# Nanobody variants against ribosomal protein bL21

The target is bL21, a protein of the large subunit of the bacterial ribosome.

Target sequence: MYAVITTGNRQYRVSPGDTIHVEKLAGTVGDTVALTSVQLVSSGAAVTVGAPTVAGARVEAQIVAQKRGPKIIIFKHRRRKGYRRKQGHRQSLTSLRITGIHTE

The site centres on the target strand from D31 to L35 and the loop residues T36 and S37 that follow it. Nearby lie a largely nonpolar patch around T7, V22, L25 and A26, and a more polar surface around G56, R58 and E60.

The binder is a 125-residue nanobody, numbered sequentially along its chain rather than by an antibody scheme.

Starting sequence: DVQLVESGGGLVQPGGSLRLSCAASGFTIYDYIMGWFRQAPGKEREFIGAIYASTDGTYYAISERGRFTISRDNSKNTLYLQMNSLRPEDTAVYYCAASNREVFTLRAPSMFQYWGQGTLVTVSS

Co-folded model of the target and the binder:
């Protein structure tokens, strides 16, 4: 069983037990998160496709970490008049363990 | 204008029951995740449970399972909290809250966009 969800302008294909990393959410490790923008649910032989979302569907998850993403070096002004500037950037992320997919 | 108004609070004896109401205006509660929180004197606001948008699915804090029931009446645009087997430690101001966020932490008050004023429940002999 899996679902396709959208959050933070990204899509995730998820099944119970998966871990995903999303844009930072308020909360602490152990807290329950709801993901309600569900575009598709696959359950055995049945697939439900949203238009644009599957009504009443949700994915539940648990926060397992609050962390920063990988360090990304951004070269600002690489195209401007021969000067460049390195800038370290790390996005704040929340790690979620998927605990269930619900359609009711 | 969005407004949530809680009612039904009061004094009740231990072991008693009480039903709280949260009347909503300015939006359709069926389209929102609706939650109940409470705040006891000197403590932080505590999540009780929620009912999801577009379904009858509910989620309860583990400590409250079996005693409290969340429901809604879409024709009255009203959220309910049925509280049974009340104890003195249930004494608190009870708040309803609403969110239409697509991703949020259920226990985090900051994830809820709209709040009522609260209704006081006192459980005492």
């Amino acid at each position: 069983m899996y679902a396709v969800i959208t959050t933070g302008n990204r899509q995730y294909r998820v099944s119970p037990g998966d871990t995903i990393h999303v844009e930072k959410l308020a909360g602490t490790v152990g807290d329950t998160v709801a993901l309600t923008s569900v575009q598709l649910v696959s359950s055995g032989a049945a697939v439900t496709v949203g238009a644009p979302t599957v009504a009443g569907a949700r994915v539940e998850a648990q926060i397992v970490a609050q962390k920063r993403g990988p360090k990304i070096i951004i070269f600002k002004h690489r195209r401007r008049k021969g000067y460049r500037r390195k800038q370290g950037h790390r996005q704040s992320l929340t790690s979620l363990r998927i605990t269930g997919i619900h359609t009711e | 204008d969005v407004q949530l108004v809680e009612s039904g609070g009061g004094l009740v004896q231990p072991g008693g029951s009480l039903r709280l109401s949260c009347a909503a205006s300015g939006f359709t509660i069926y389209d929102y995740i609706m939650g109940w929180f409470r705040q006891a004197p000197g403590k932080e606001r505590e999540f009780i449970g929620a009912i999801y948008a577009s379904t009858d699915g509910t989620y309860y804090a583990i400590s409250e399972r079996g005693r409290f029931t969340i429901s809604r009446d879409n024709s009255k645009n009203t959220l309910y909290l049925q509280m049974n087997s009340l104890r003195p430690e249930d004494t608190a101001v009870y708040y309803c809250a609403a969110s239409n966020r697509e991703v949020f932490t259920l226990r985090a008050p900051s994830m809820f966009q709209y709040w009522g004023q609260g209704t006081l429940v006192t459980v005492s002999s």

Its CDR3 pairs with the target strand through backbone hydrogen bonds, while CDR2 reaches the polar surface. All structures and outcomes here are computed predictions, untested by experiment. Each trial mutates the best binder so far, the incumbent, and is compared with it.

## Trial 1: T55L

The T55L variant is predicted to bind less strongly than the incumbent. In CDR2, T55 hydrogen-bonds to the backbone of target E104, whereas the leucine variant has no reliable pose. Losing the hydroxyl is a plausible cause.

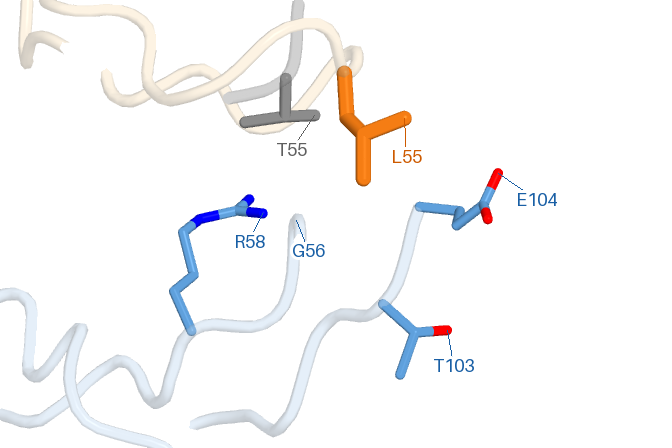
T55L near target G56, R58 and E104, with the old side chain gray, the new one orange and target residues blue. In every panel, a dashed line is a polar contact in that particular model; the text goes by what most predictions agree on, which may be fewer bonds.

## Trial 2: T55M

T55M undermines the predicted interaction, and the binder cannot be placed with confidence. Methionine is more flexible than leucine but also lacks a hydroxyl for target E104, which suggests that this position prefers a small polar residue.

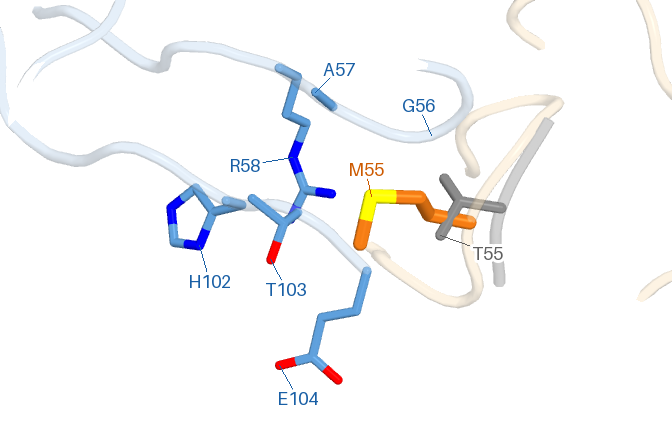
T55M laid onto the earlier design's pose, near target G56, R58 and E104.

## Trial 3: R101D

Think of R101D as a predicted downgrade to binding. R101, in CDR3, only grazes target T36, yet reversing its charge leaves the pose uncertain. So marginal a contact does not explain the loss.

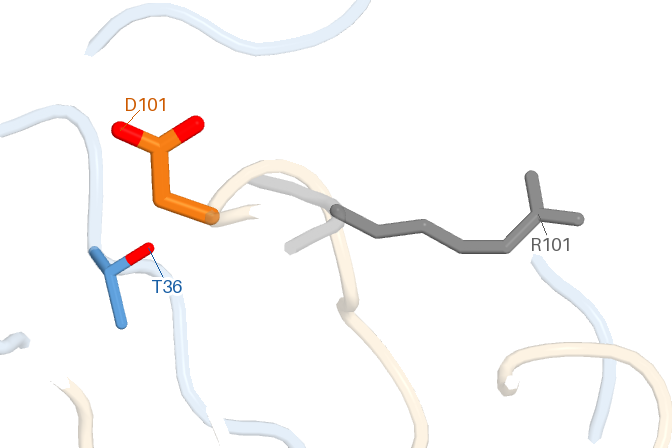
R101D beside target T36.

## Trial 4: E102L

E102L is expected to weaken the complex. E102, in CDR3, hydrogen-bonds through its backbone to target T36 and rests against S37. Leucine could in principle keep those bonds but yields no dependable pose, so side-chain polarity or charge probably matters too.

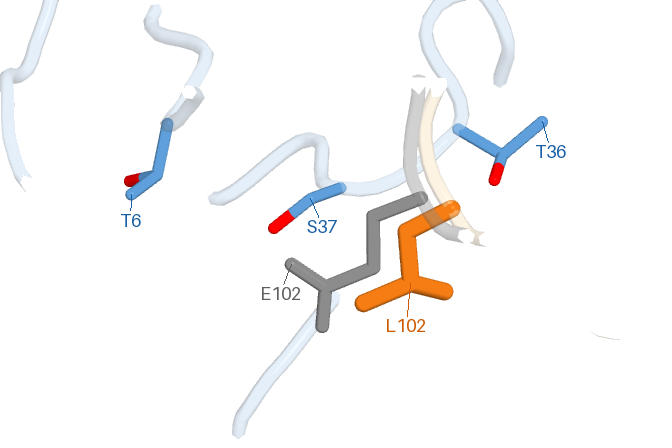
E102L with target T6, T36 and S37.

## Trial 5: F104Y

F104Y weakens predicted affinity. F104, in CDR3, lies against target A34 and shares a backbone hydrogen bond with it. With tyrosine the binding mode is unclear, perhaps because a longer, more polar ring is hard to accommodate beside the strand.

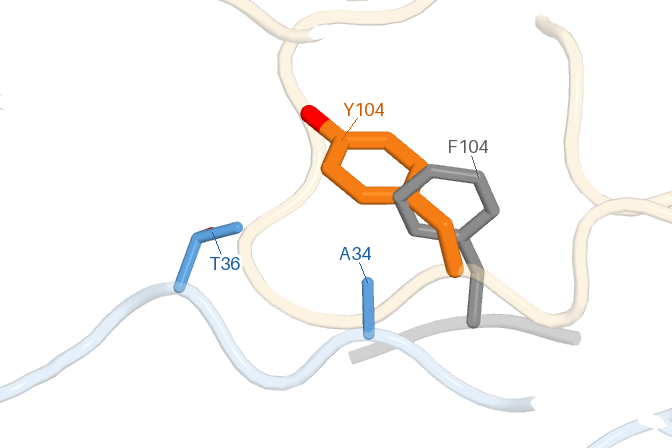
F104Y with target A34 and T36.

## Trial 6: E102D

With E102D, the modelled complex is about as stable as before. Aspartate keeps the backbone bonds to target T36 and the contact with S37. Given the leucine result, acidic or polar character seems more important than length. The incumbent keeps E102.

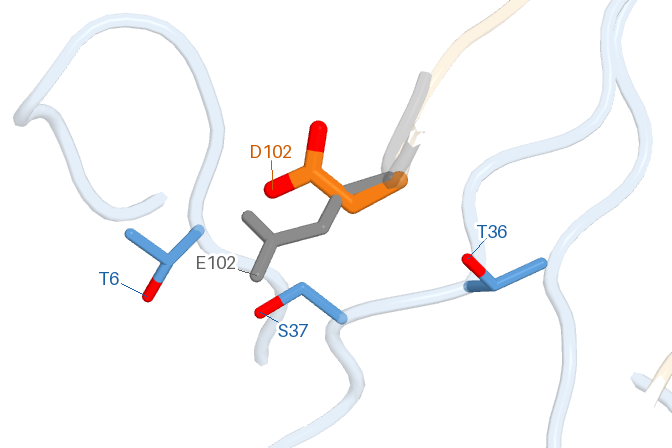
E102D with target T6, T36 and S37.

## Trial 7: M111I

The M111I variant is computed to bind less strongly than the incumbent. M111, in CDR3, covers target L25 and A26. Isoleucine is also nonpolar but gives no trustworthy placement, suggesting that methionine's reach and flexibility suit this patch.

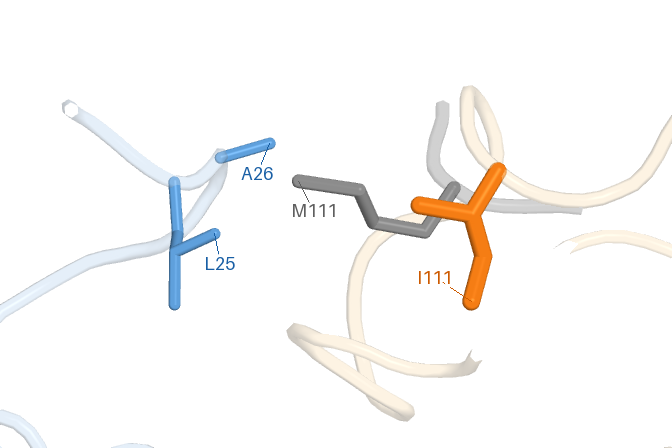
M111I beside target L25 and A26.

## Trial 8: R107N

With R107N, the predicted interaction suffers. R107, in CDR3, forms a salt bridge with target D31. The shorter, neutral asparagine cannot supply that charge pairing, which may be why the variant has no well-defined pose.

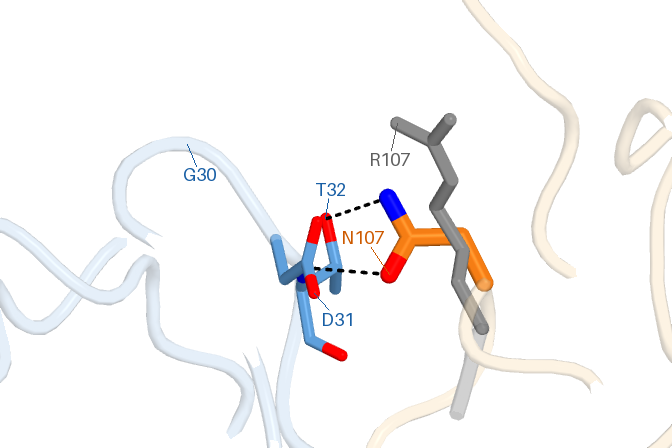
R107N with target G30, D31 and T32.

## Trial 9: A108F

Think of A108F as neutral for predicted binding. A108, in CDR3, just brushes target A26. Phenylalanine lies against both A26 and G27, and binder R107 gains packing against target D31. The added contact brings no clear benefit, so alanine stays.

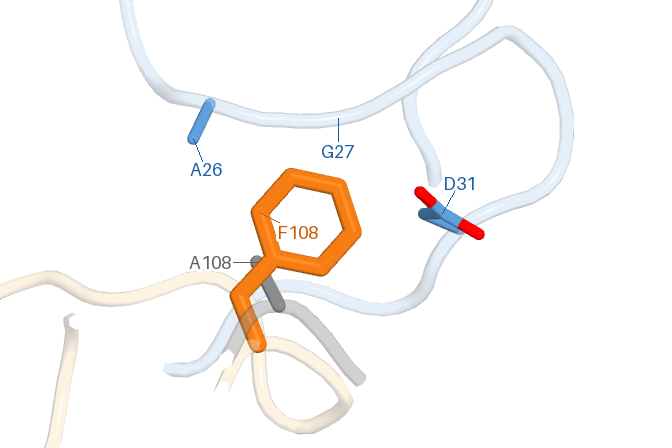
A108F with target A26, G27 and D31.

## Trial 10: A53P

A53P is expected to strengthen the complex and is carried forward. A53, in CDR2, scarcely reaches target G56, and proline makes only glancing contact with G56 and T36. These contacts explain little. Proline restricts the backbone and may hold the loop in a shape suited to binding.

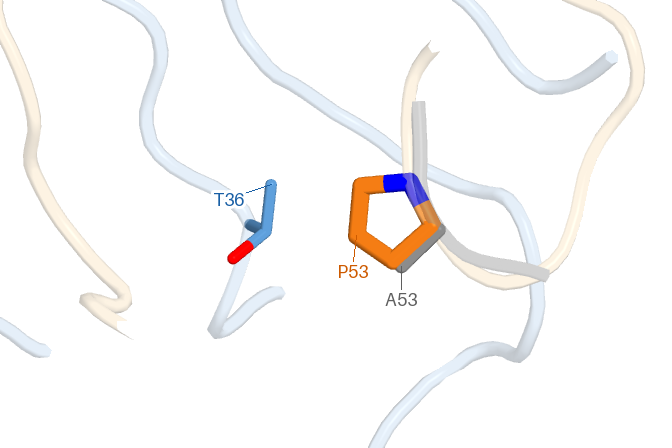
A53P beside target T36.

## Trial 11: T105F

T105F sharply weakens predicted affinity. T105, in CDR3, hydrogen-bonds to the backbone of target A26 and nestles among A26, D31 and V33. Phenylalanine removes the hydroxyl and probably overfills this space, and no credible pose emerges.

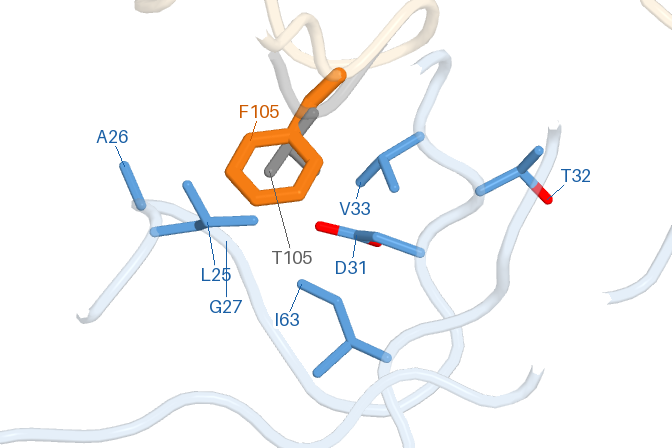
T105F among target L25, A26, D31 and V33.

## Trial 12: V103M

With V103M, the complex is predicted to be about as stable as before, so the mutation is not kept. V103, in CDR3, sits against target T7, L25 and L35. Methionine also reaches V22, but binder T55 loses its packing against target G56, possibly offsetting the gain.

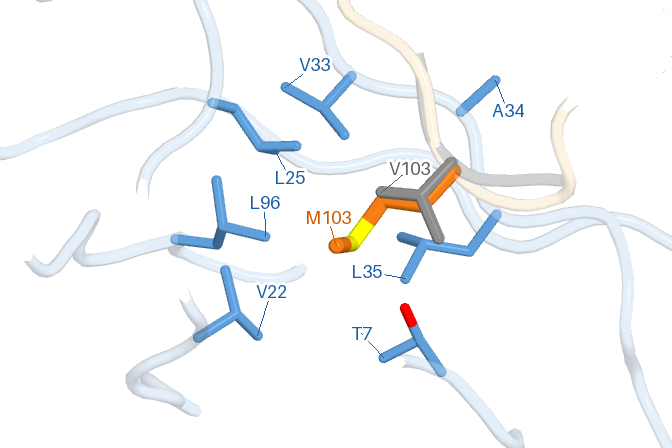
V103M among target T7, V22, L25 and L35.

## Trial 13: V103I

The V103I variant is predicted to bind more strongly than the incumbent and replaces it. Isoleucine retains the contacts with target T7, L25 and L35 and adds V22 and V33. It probably fills the nonpolar patch better than valine while keeping the strand-favoring β-branch that methionine lacks.

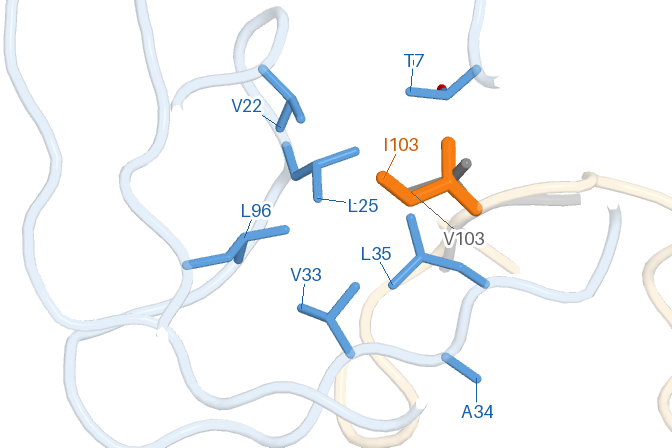
V103I among target T7, V22, L25, V33 and L35.

## Trial 14: S54G

S54G leaves the modelled interaction essentially undisturbed and is not adopted. S54, in CDR2, skims target A55 and G56, and glycine keeps only a faint contact with G56. The serine side chain appears to contribute little.

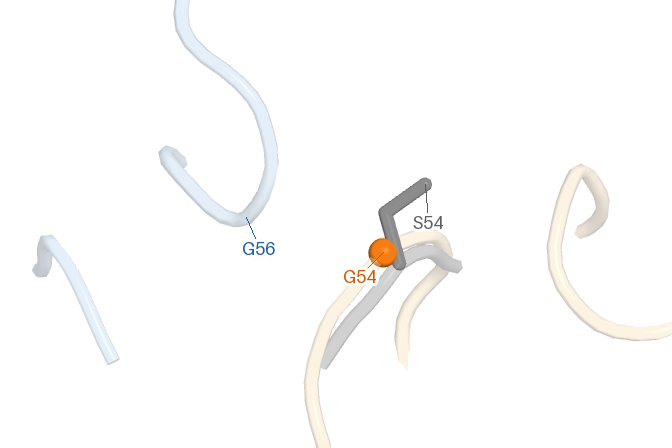
S54G beside target G56.

## Trial 15: R107Y

Think of R107Y as a large downgrade to predicted binding. R107 makes only slight contact with target D31 in this incumbent, so the contacts do not fully explain why tyrosine leaves the pose unresolved. Since asparagine also fares worse, positive charge near D31 probably matters.

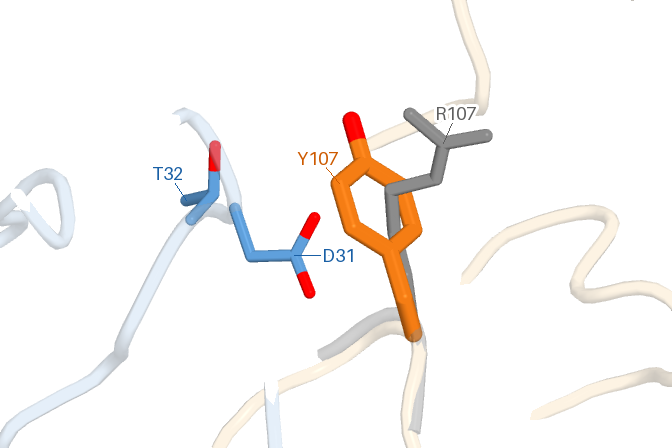
R107Y with target D31 and T32.

## Trial 16: I103N

I103N is expected to weaken the complex greatly. I103 fits against target T7, V22, L25, V33 and L35, while the asparagine variant cannot be reliably positioned. Burying a polar amide among these mostly nonpolar residues is likely to be costly.

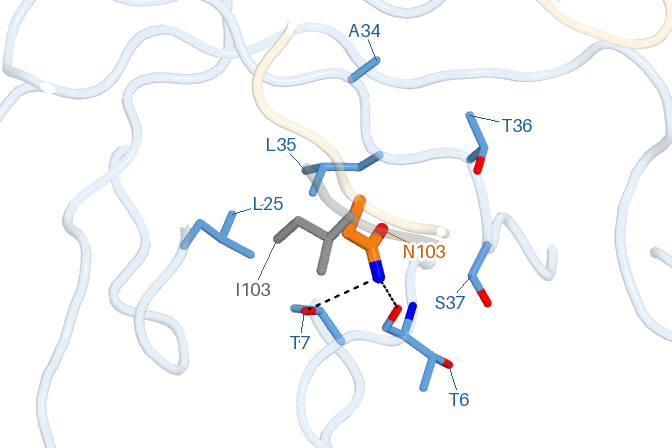
I103N among target T7, L25, A34 and L35.

## Trial 17: F104V

F104V greatly improves predicted affinity and joins A53P and V103I in the incumbent. Both residues form the backbone bond to target A34. Elsewhere, binder E102 loses a backbone hydrogen bond to target T36, and binder L106 loses packing against target T32, so the contacts do not explain the gain. A compact, β-branched residue may suit strand pairing better than either phenylalanine or tyrosine.

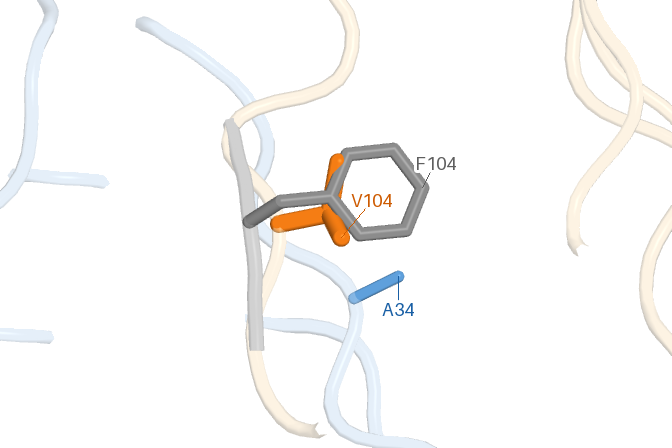
F104V beside target A34.

## Trial 18: L106Y

If the binder acquires L106Y, the complex is predicted to be less stable. L106, in CDR3, shares a backbone bond with target T32 and leans on A34. Tyrosine preserves both and adds packing against T32, so lost contacts are not the explanation. The larger, more polar ring may fit less comfortably, and leucine stays.

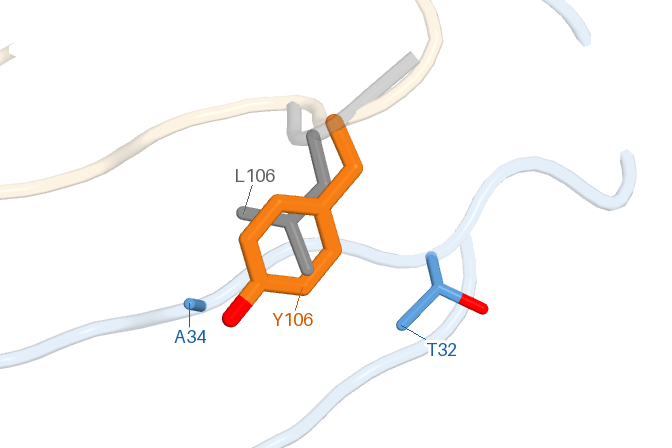
L106Y with target T32 and A34.

## Trial 19: S54Y

The S54Y variant is computed to bind about as strongly as the incumbent and is not kept. S54 now rests against target A55, and tyrosine does the same. With glycine also neutral, this position seems indifferent to size.

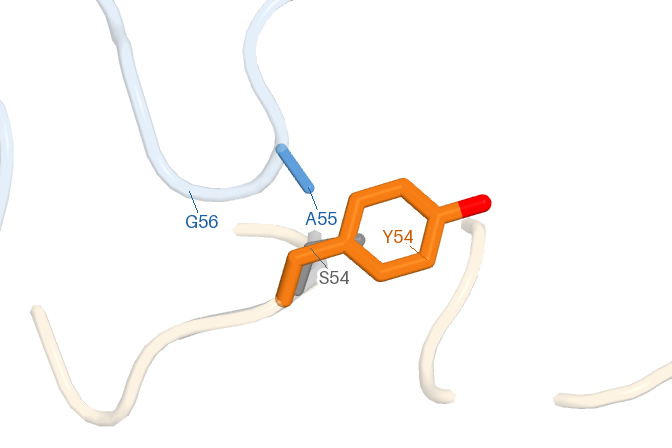
S54Y with target A55 and G56.

## The final design

The best design carries A53P, V103I and F104V. It is predicted to bind far better than the starting nanobody, and its interface is modelled with confidence.

Final sequence: DVQLVESGGGLVQPGGSLRLSCAASGFTIYDYIMGWFRQAPGKEREFIGAIYPSTDGTYYAISERGRFTISRDNSKNTLYLQMNSLRPEDTAVYYCAASNREIVTLRAPSMFQYWGQGTLVTVSS

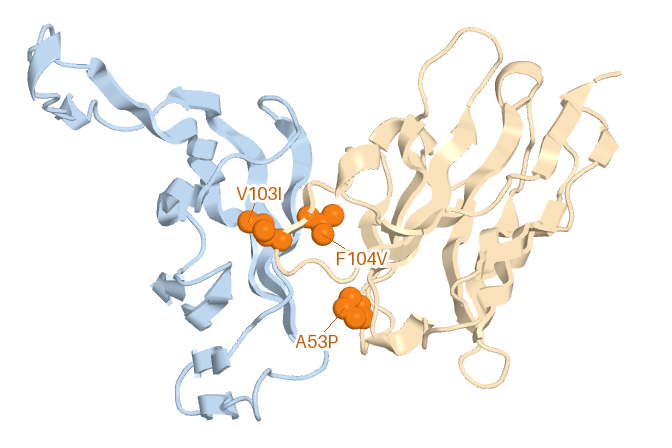
The final complex, with the target pale blue, the binder pale orange and the side chains changed by A53P, V103I and F104V as orange spheres.

## What this target wants from a binder

The predictions favor a CDR3 whose backbone at positions 102, 104 and 106 pairs with target T36, A34 and T32, respectively. Along this stretch they prefer an acidic residue at 102, isoleucine at 103 for the nonpolar patch, compact valine at 104, threonine at 105 for the backbone of target A26, and leucine at 106. Binder R107 supplies positive charge opposite target D31, and binder M111 covers target L25 and A26.

In CDR2, the predictions favor proline at 53 and threonine at 55. Binder Y52 and Y59 hydrogen-bond to target E60 and T32, though no trial tests them. Binder positions 54 and 108 accept an aromatic ring without clear benefit.

The predictions argue against aromatic rings at binder positions 104 to 107, a polar amide at 103, aspartate at 101, leucine at 102, isoleucine at 111, larger nonpolar residues at 55, and removing the charge at 107.